Editing a minibinder against a DUF4265 domain-containing protein

The target is a DUF4265 domain-containing protein from Mycobacteriaceae.

Target sequence: MAFNLPLEDDDPEHPWPPYAVETMWVEALGENRYRVENIPFFVKPLAVNDVVRGHPSGSNSAVVWFSDRLEWSGRSTVRVIFFSHADQILDALVEMGCSYERLRQIVAVDIPSGAVVDQVHAFLSDKQASGDLDLEEACLPDRFLR

Starting binder sequence: MRVALKIRDRNDVKQMQQIADDKGIIAIERYPPSPEKLFTLFVDFPDSMSLEEINDVLEEFSSNYKILEQEVLPN

Structure prediction before any mutation:
């Protein structure tokens, strides 16, 4: 499934996101419904196991494009850009029950539903405050909204 | 085109990521490993790359690293 990524940054020398499209692995559920099976790197809000609607891009294309999220799985997604201590911090995240997908210094983290989200968020916020990483809160429970 | 590679040695995953990066190819490590204790590397070849070029890269990987499984993922 393909997702269009609008530019968020107005620095033309360092565009963010660095790609115009994110492709993710999904499970087809029928009736243009799909379950997300990758950890999203750039698209937000989206989490692992979310149910989304997709549409074919045209009559001659096999590509399915994202339309809208139908159901949130209750899982959370954060992204981290590491400056230091990446392996130690990632090991700690796995010990707490997280999974991750890593592309160079950019890491997408999948956090199980429930109270562990609070522990992981506090841990990463502390590491951001120490200057070890930059944290993006891509998909979190509403209690984290300001 | 996305290809999933199953690799036993995590150091090989990191070296393959560096090779892909040097070639301008997206390579994503998934962690923790599967229950079979195999690491997964997803390799996303750009649409501009020919099948011949893709096969050359995959042959370079299989010639230098022990790849236990290779699967082309649907779009």
């Amino acid at each position: 499934m393909a997702f269009n990524l609008p530019l968020e940054d107005d620095d033309p020398e360092h565009p963010w996101p660095p790609y115009a499209v994110e492709t993710m692995w999904v499970e087809a559920l029928g009736e243009n419904r799909y379950r997300v099976e990758n950890i999203p790197f750039f698209v937000k809000p989206l989490a692992v196991n979310d149910v989304v609607r997709g549409h074919p891009s045209g009559s001659n294309s096999a590509v399915v494009w994202f339309s809208d999220r139908l159901e949130w799985s209750g899982r959370s997604t954060v992204r981290v850009i590491f400056f230091s201590h990446a392996d130690q911090i990632l090991d700690a995240l796995v010990e707490m029950g997280c999974s991750y997908e890593r592309l160079r210094q950019i890491v997408a983290v999948d956090i199980p539903s429930g109270a562990v989200v609070d522990q992981v968020h506090a841990f990463l916020s502390d590491k951001q405050a120490s200057g070890d990483l930059d944290l993006e809160e891509a998909c979190l429970p509403d209690r984290f909204l300001r | 085109m996305r290809v999933a590679l199953k690799i036993r040695d995590r150091n090989d995953v990191k070296q393959m990521q560096q090779i892909a990066d040097d070639k301008g190819i997206i390579a994503i490590e998934r962690y923790p490993p599967s229950p079979e204790k195999l690491f997964t590397l997803f390799v996303d070849f750009p649409d501009s790359m020919s099948l011949e070029e893709i096969n050359d890269v995959l042959e370079e990987f299989s010639s230098n690293y022990k790849i236990l499984e290779q699967e082309v993922l649907p779009n």

All structures and binding effects described here are predicted by computation, not measured in a laboratory.

Q: What happens when the starting binder takes Arg2Asn in its first strand and Tyr31Ile in its second?

A: The pair is predicted to be deleterious. Binder Arg2 only grazes target Thr23, Trp25 and Asn38, whereas Tyr31 rests against target Val94 and Tyr100 and shares a backbone hydrogen bond with the latter. The mutant cannot be placed reliably on the target, so its contacts are unknown. Losing the broad aromatic ring may matter, but the two edits cannot be separated. The starting design remains the current lead.

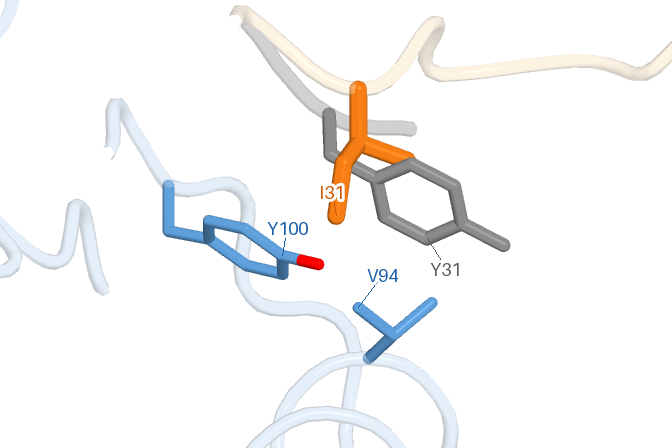
Tyr31Ile is overlaid on the earlier design's pose near target Val94 and Tyr100, with the old side chain gray, the new one orange and target residues blue. The close-ups each come from a single predicted structure, whose polar contacts are dashed; some don't hold up in repeat predictions, and the text doesn't count them.

Q: How does Ile28Ala, in the binder's second strand, fare?

A: It is predicted to be deleterious and is dropped. Ile28 nestles against target Phe41, Glu101 and Leu103, while the alanine mutant finds no dependable binding position. A lone methyl group is probably too small to cover this largely hydrophobic patch.

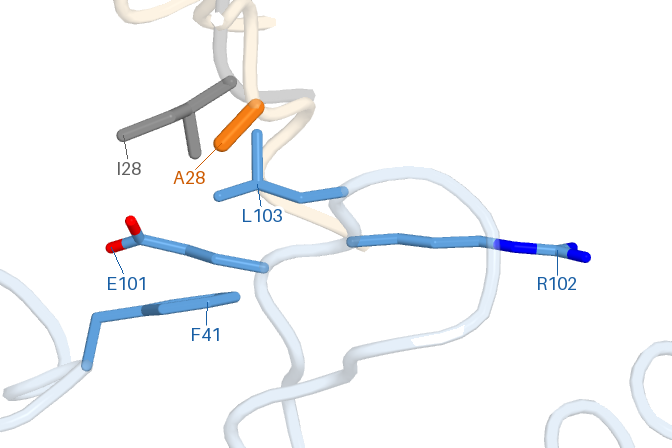
Ile28Ala is shown with target Phe41, Glu101, Arg102 and Leu103.

Q: What about Lys14His with Gln15Met, both in the binder's first helix?

A: Together they are predicted to be beneficial. Lys14 holds a positive charge near target Arg102, also positive, whereas His14 hydrogen-bonds to that arginine. Position 15 makes no lasting target contact with either side chain. Trading repulsion for a hydrogen bond is the likely explanation, although neither edit is tested alone. This mutant becomes the current lead.

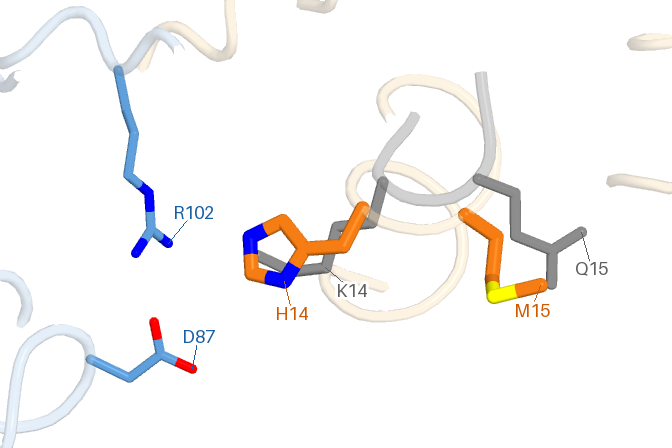
Lys14His and Gln15Met appear with target Asp87 and Arg102.

Q: What does Phe39Trp do in the binder's third strand?

A: This edit is predicted to be strongly deleterious. Phe39 only brushes target Tyr100, yet with tryptophan no convincing complex emerges. The larger ring might crowd the interface or disturb the binder's fold, but so light a contact does not explain the result. Phe39 stays.

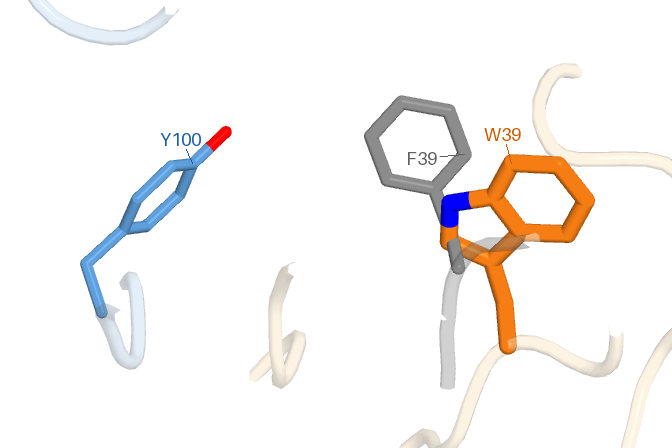
Phe39Trp is shown beside target Tyr100.

Q: How does the binder respond to Arg2Ile in its first strand?

A: The change is predicted to be deleterious, and Arg2 is kept. In the current lead, Arg2 lies against target Trp25. Isoleucine does too, and binder Pro33 even gains contact with target Ser99, so the contacts offer no clear cause. Arginine's flat, charged tip may suit an aromatic ring better than a branched hydrocarbon does.

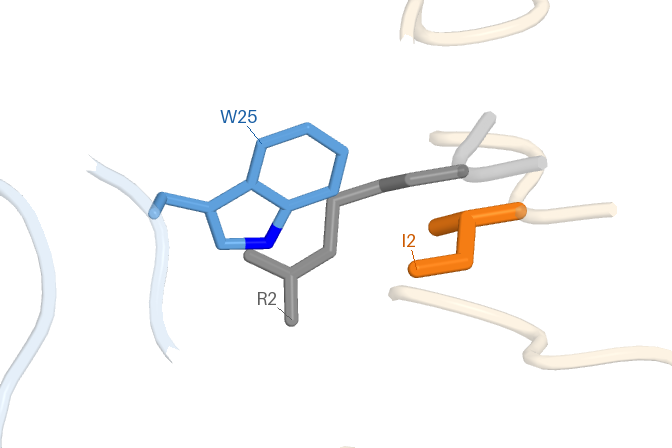
Arg2Ile appears next to target Trp25.

Q: What comes of pairing Tyr31Lys, in the second strand, with Leu73Glu, in the binder's tail?

A: The combination is predicted to be strongly beneficial. Lys31 preserves the packing with target Val94 and Tyr100 and the backbone bond to Tyr100, while position 73 has no persistent target contact before or after. In the loop following the strand, binder Pro33 now meets target Ser99, and binder Ser34 gains packing and a backbone hydrogen bond with Val94. Lysine's long hydrocarbon stem can apparently stand in for the ring, perhaps letting the loop settle closer, though Glu73 may also contribute. Both edits enter the current lead.

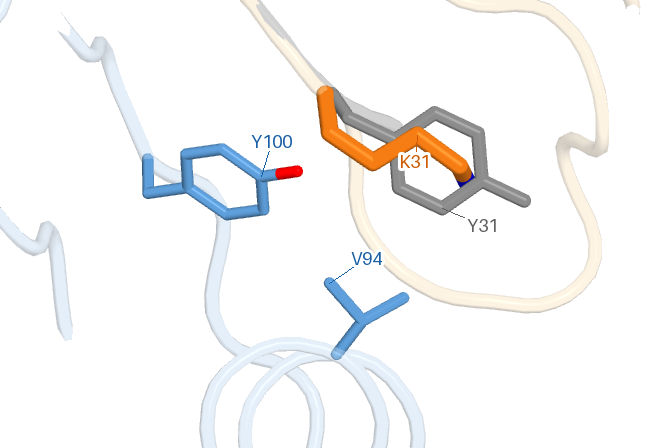
Tyr31Lys is drawn with target Val94 and Tyr100.

Q: What is the effect of Gln17Met in the binder's first helix?

A: It is predicted to be neutral. Gln17 hydrogen-bonds to the backbone of target Arg102, a residue that methionine merely skims. Binder Ile26 loses contact with target Leu103, but binder Arg10 also ceases to sit near the like charge of Arg102. These changes may offset each other, or the hydrogen bond may be worth little. The current lead is unchanged.

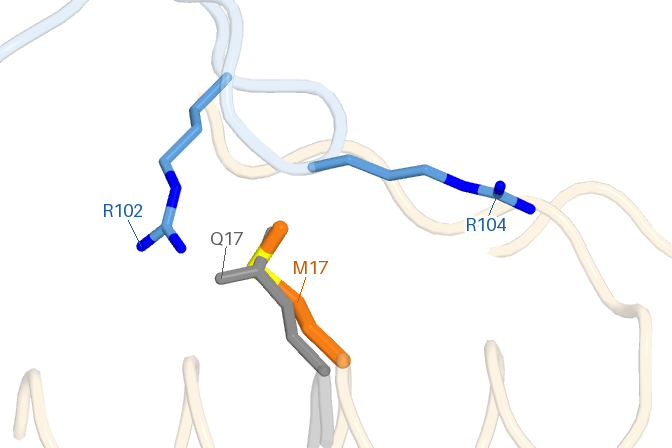
Gln17Met is shown with target Arg102 and Arg104.

Q: And Lys31Met, in the binder's second strand?

A: This mutant is predicted to be strongly deleterious. Methionine keeps the same contacts with target Val94 and Tyr100, but binder Ser34 loses its backbone bond to Val94 and its packing against target Val94 and Glu95. A new salt bridge from binder Lys37 to Glu95 does not compensate. Since methionine has a similar reach, lysine's charged tip seems to matter, and Lys31 is retained.

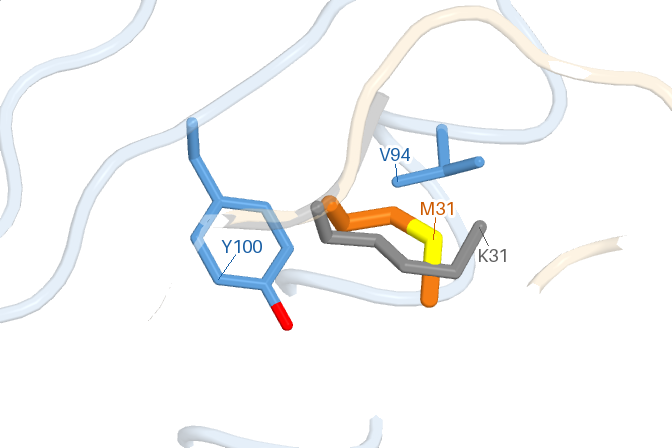
Lys31Met appears with target Val94 and Tyr100.

Q: Where does Ile28Val, in the same strand, leave the binder?

A: The edit is predicted to be neutral. Valine, one carbon smaller, still meets target Phe41 and Glu101 but no longer reaches Leu103. Set beside the alanine result, this suggests that a branched hydrophobic side chain covers enough of the patch even when slightly shortened. The current lead keeps Ile28.

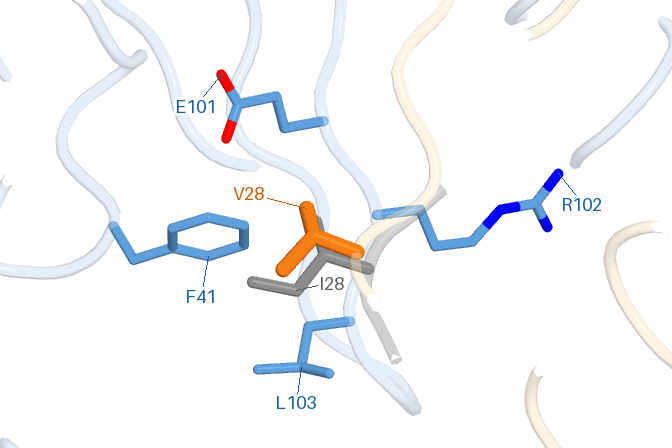
Ile28Val is drawn among target Phe41, Glu101, Arg102 and Leu103.

Q: What follows from Arg2Tyr and Ala27Tyr, in the binder's first and second strands?

A: They are predicted to be strongly deleterious together, and neither is kept. Tyr2 gives up arginine's contact with target Trp25. Ala27 lightly touches target Arg102 and Leu103, and Tyr27 adds only a glancing contact with Arg104. Elsewhere, binder Arg10 and Gln17 lose their hydrogen bonds to target Tyr100 and Arg102, respectively, and binder Ile26 leaves Leu103. Such scattered losses suggest a shifted interface, for which either edit could be responsible.

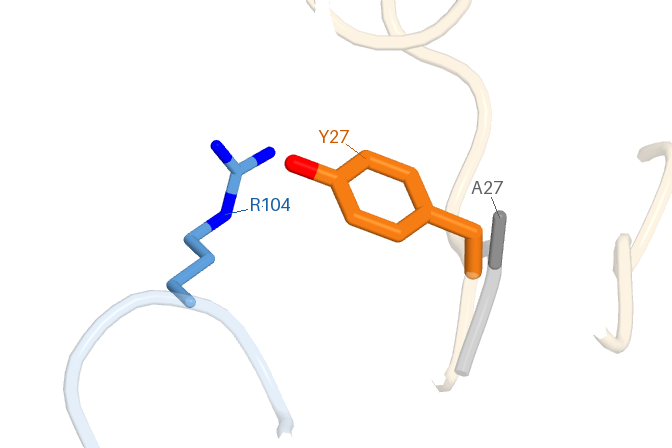
Ala27Tyr is shown near target Arg104.

Q: How do Arg10Asn and Gln17Tyr play out in the binder's first helix?

A: This pairing is predicted to be strongly deleterious. Despite lying near target Arg102, binder Arg10 forms salt bridges with target Asp87 and Asp91 and a hydrogen bond with Tyr100. Binder Gln17 bonds to the Arg102 backbone. The mutant has no trustworthy placement. Short, uncharged asparagine cannot reproduce the salt bridges, a plausible cause, but the bulky tyrosine may share the blame. The current lead stands.

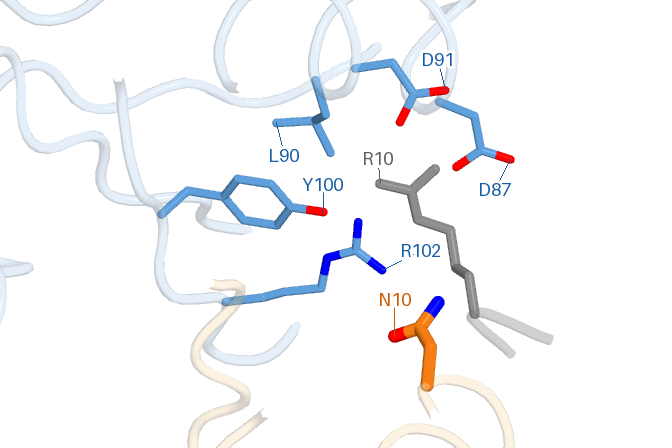
Arg10Asn appears with target Asp87, Leu90, Asp91, Tyr100 and Arg102.

Q: What do Ala27Ser and Lys31Ala do in the binder's second strand?

A: Jointly they are predicted to be strongly deleterious and are set aside. Ser27, like alanine, only grazes target Arg102 and Leu103. Ala31 keeps the backbone bond and packing with target Tyr100 but falls short of Val94. Binder Ile26 and Pro33 lose target Leu103 and Ser99, respectively, although binder Glu73 gains target Trp25. Cutting back the lysine is the likelier cause, but the serine is not tested separately.

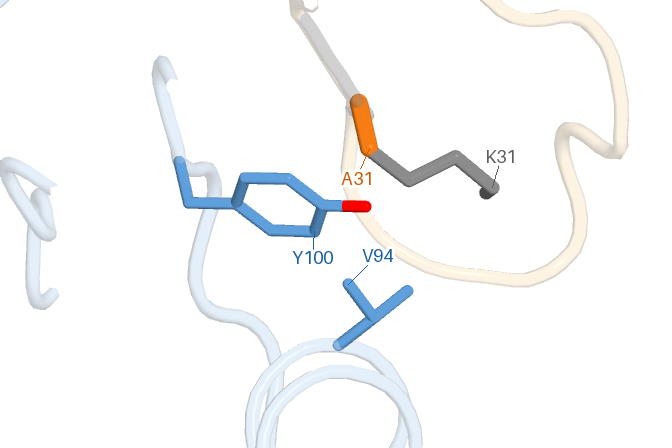
Lys31Ala is shown with target Val94 and Tyr100.

Q: What if the binder's first helix takes Met15Arg and Gln17Lys?

A: The result is predicted to be deleterious, so both edits are discarded. Position 15 still has no stable target contact. Lys17 replaces the hydrogen bond to the backbone of target Arg102 with a positive charge near that arginine. Binder Glu29 loses its salt bridge to Arg102, and binder Ile26 its contact with target Leu103. In return, binder His14 bonds to target Asp87, and binder Arg10 is no longer close to Arg102. Because methionine is tolerated at 17, repulsion is a reasonable suspect, though Arg15 is not ruled out.

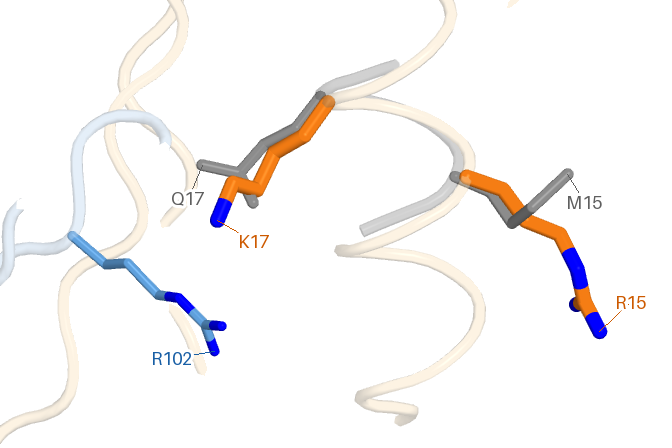
Gln17Lys and Met15Arg are drawn with target Arg102.

Q: How does Ile28Lys affect the binder's second strand?

A: It is predicted to be strongly deleterious, and isoleucine stays. Where Ile28 sits against target Phe41, Glu101 and Leu103, the lysine mutant yields no reliable complex. Even with a glutamate nearby, burying a charge against this mostly nonpolar surface is probably too costly.

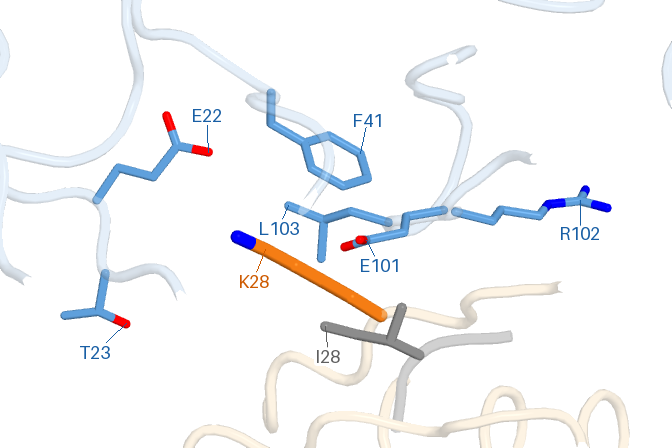
Ile28Lys appears among target Glu22, Thr23, Phe41, Glu101, Arg102 and Leu103.

Q: What about Ile28Pro, together with Arg2Lys in the first strand?

A: These edits are predicted to be strongly deleterious and are not adopted. Binder Arg2 contacts target Trp25, and Ile28 covers the patch around target Phe41, but the mutant's position is too uncertain to assign contacts. Proline lacks a backbone NH and tends to distort strands, so it may upset the neighboring backbone bonds to the target. The share due to Lys2 is unknown.

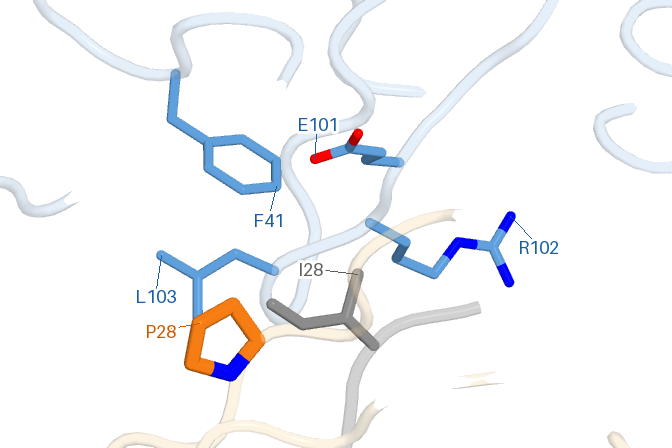
Ile28Pro is shown with target Phe41, Glu101, Arg102 and Leu103.

Q: What does Pro32Glu do in the loop after the binder's second strand?

A: The edit is predicted to be beneficial and joins the current lead. Both side chains merely brush target Val94, Cys98 and Ser99. Next door, however, binder Lys31 gains a salt bridge with target Asp91, while binder Pro33 leaves Ser99 and binder Ser34 loses its bond and packing with Val94. Removing the rigid proline may free the lysine to reach Asp91, apparently outweighing the lost loop contacts.

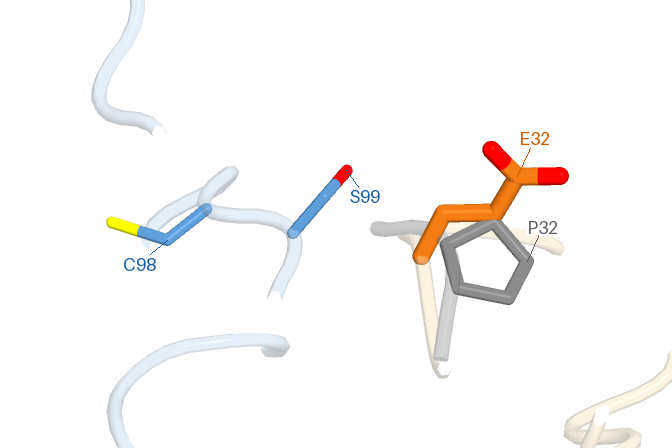
Pro32Glu is drawn beside target Cys98 and Ser99.

Q: And Pro74Phe, in the binder's tail?

A: This change is predicted to be neutral, so Pro74 remains. Either residue only skims target Trp25, although binder Asn75 now rests against it. The added aromatic ring seems to find too little target surface to matter.

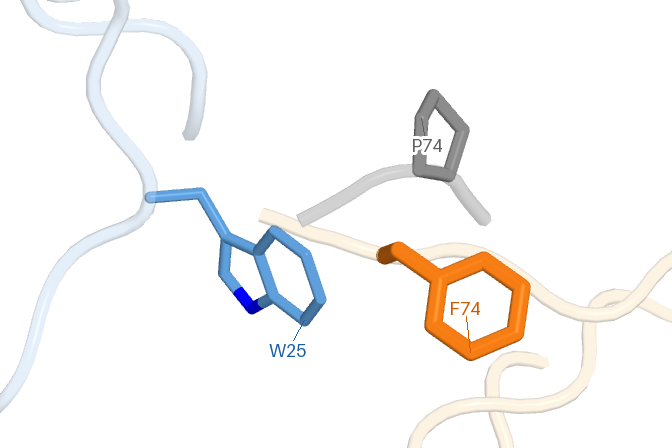
Pro74Phe appears near target Trp25.

Q: How do Glu29Ile and Lys31Phe fare in the binder's second strand?

A: The pair is predicted to be strongly deleterious and is dropped. Both positions keep their backbone bonds to the target. Ile29, however, gives up glutamate's salt bridge with target Arg102, its hydrogen bond to Tyr100 and its packing against both. Phe31 still meets target Val94 and Tyr100 but cannot bridge to Asp91. Binder Arg10 and His14 also lose hydrogen bonds. New packing by binder His14, Glu32 and Pro33 apparently cannot replace this polar network, though each edit's share is unknown.

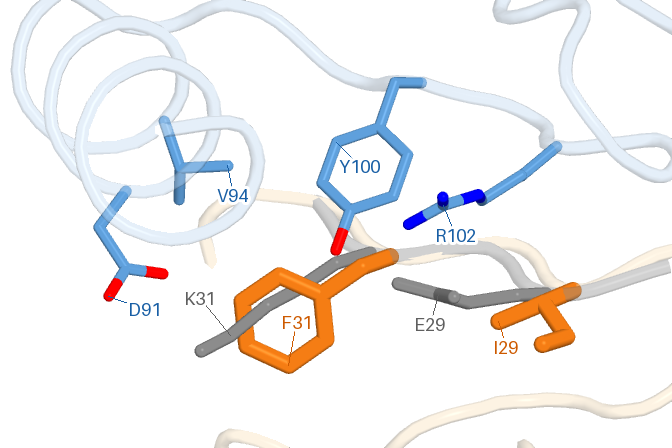
Lys31Phe and Glu29Ile are shown with target Asp91, Val94, Tyr100 and Arg102.

The best design overall carries Lys14His, Gln15Met, Tyr31Lys, Pro32Glu and Leu73Glu. It is predicted to be far better than the starting binder, and its interface is modelled with confidence.

Final binder sequence: MRVALKIRDRNDVHMMQQIADDKGIIAIERKEPSPEKLFTLFVDFPDSMSLEEINDVLEEFSSNYKILEQEVEPN

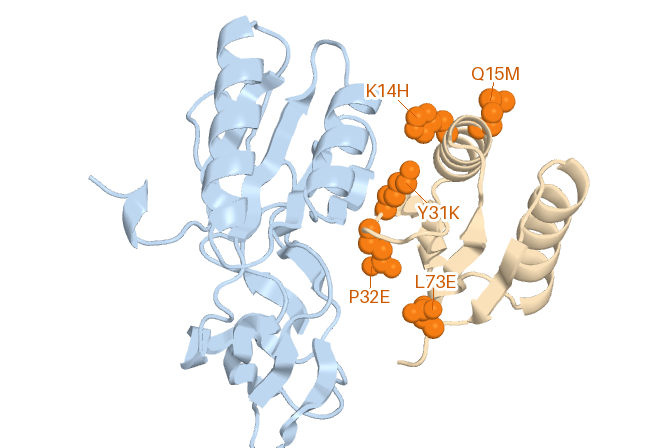
The final complex shows the target in pale blue and the binder in pale orange, with side chains that differ from the start as orange spheres.

For this target, the predictions favor a binder strand whose positions 29 and 31 pair with the backbone of target Arg102 and Tyr100. Along it they favor a branched hydrophobic side chain at 28, either isoleucine or valine, a glutamate at 29 facing Arg102, and a lysine at 31 that lies against target Val94 and reaches Asp91 when glutamate replaces proline at 32. Binder Ile26 and Arg30 add contacts with target Leu103 and Glu101, respectively, but neither is varied.

In the binder's helix, the favored arrangement has Arg10 bridging target Asp87 and Asp91, uncharged residues at 14 and 17 beside target Arg102, and the untested Asp21 paired with target Arg104. In the first strand, arginine is preferred at 2, against target Trp25. The predictions disfavor a tiny or positively charged side chain at 28, methionine in place of Lys31, and tryptophan at 39. Less certainly, since these edits come in pairs, they also disfavor proline at 28, tyrosine at 27, lysine at 14 or 17, and removing the charges at 10 or 29.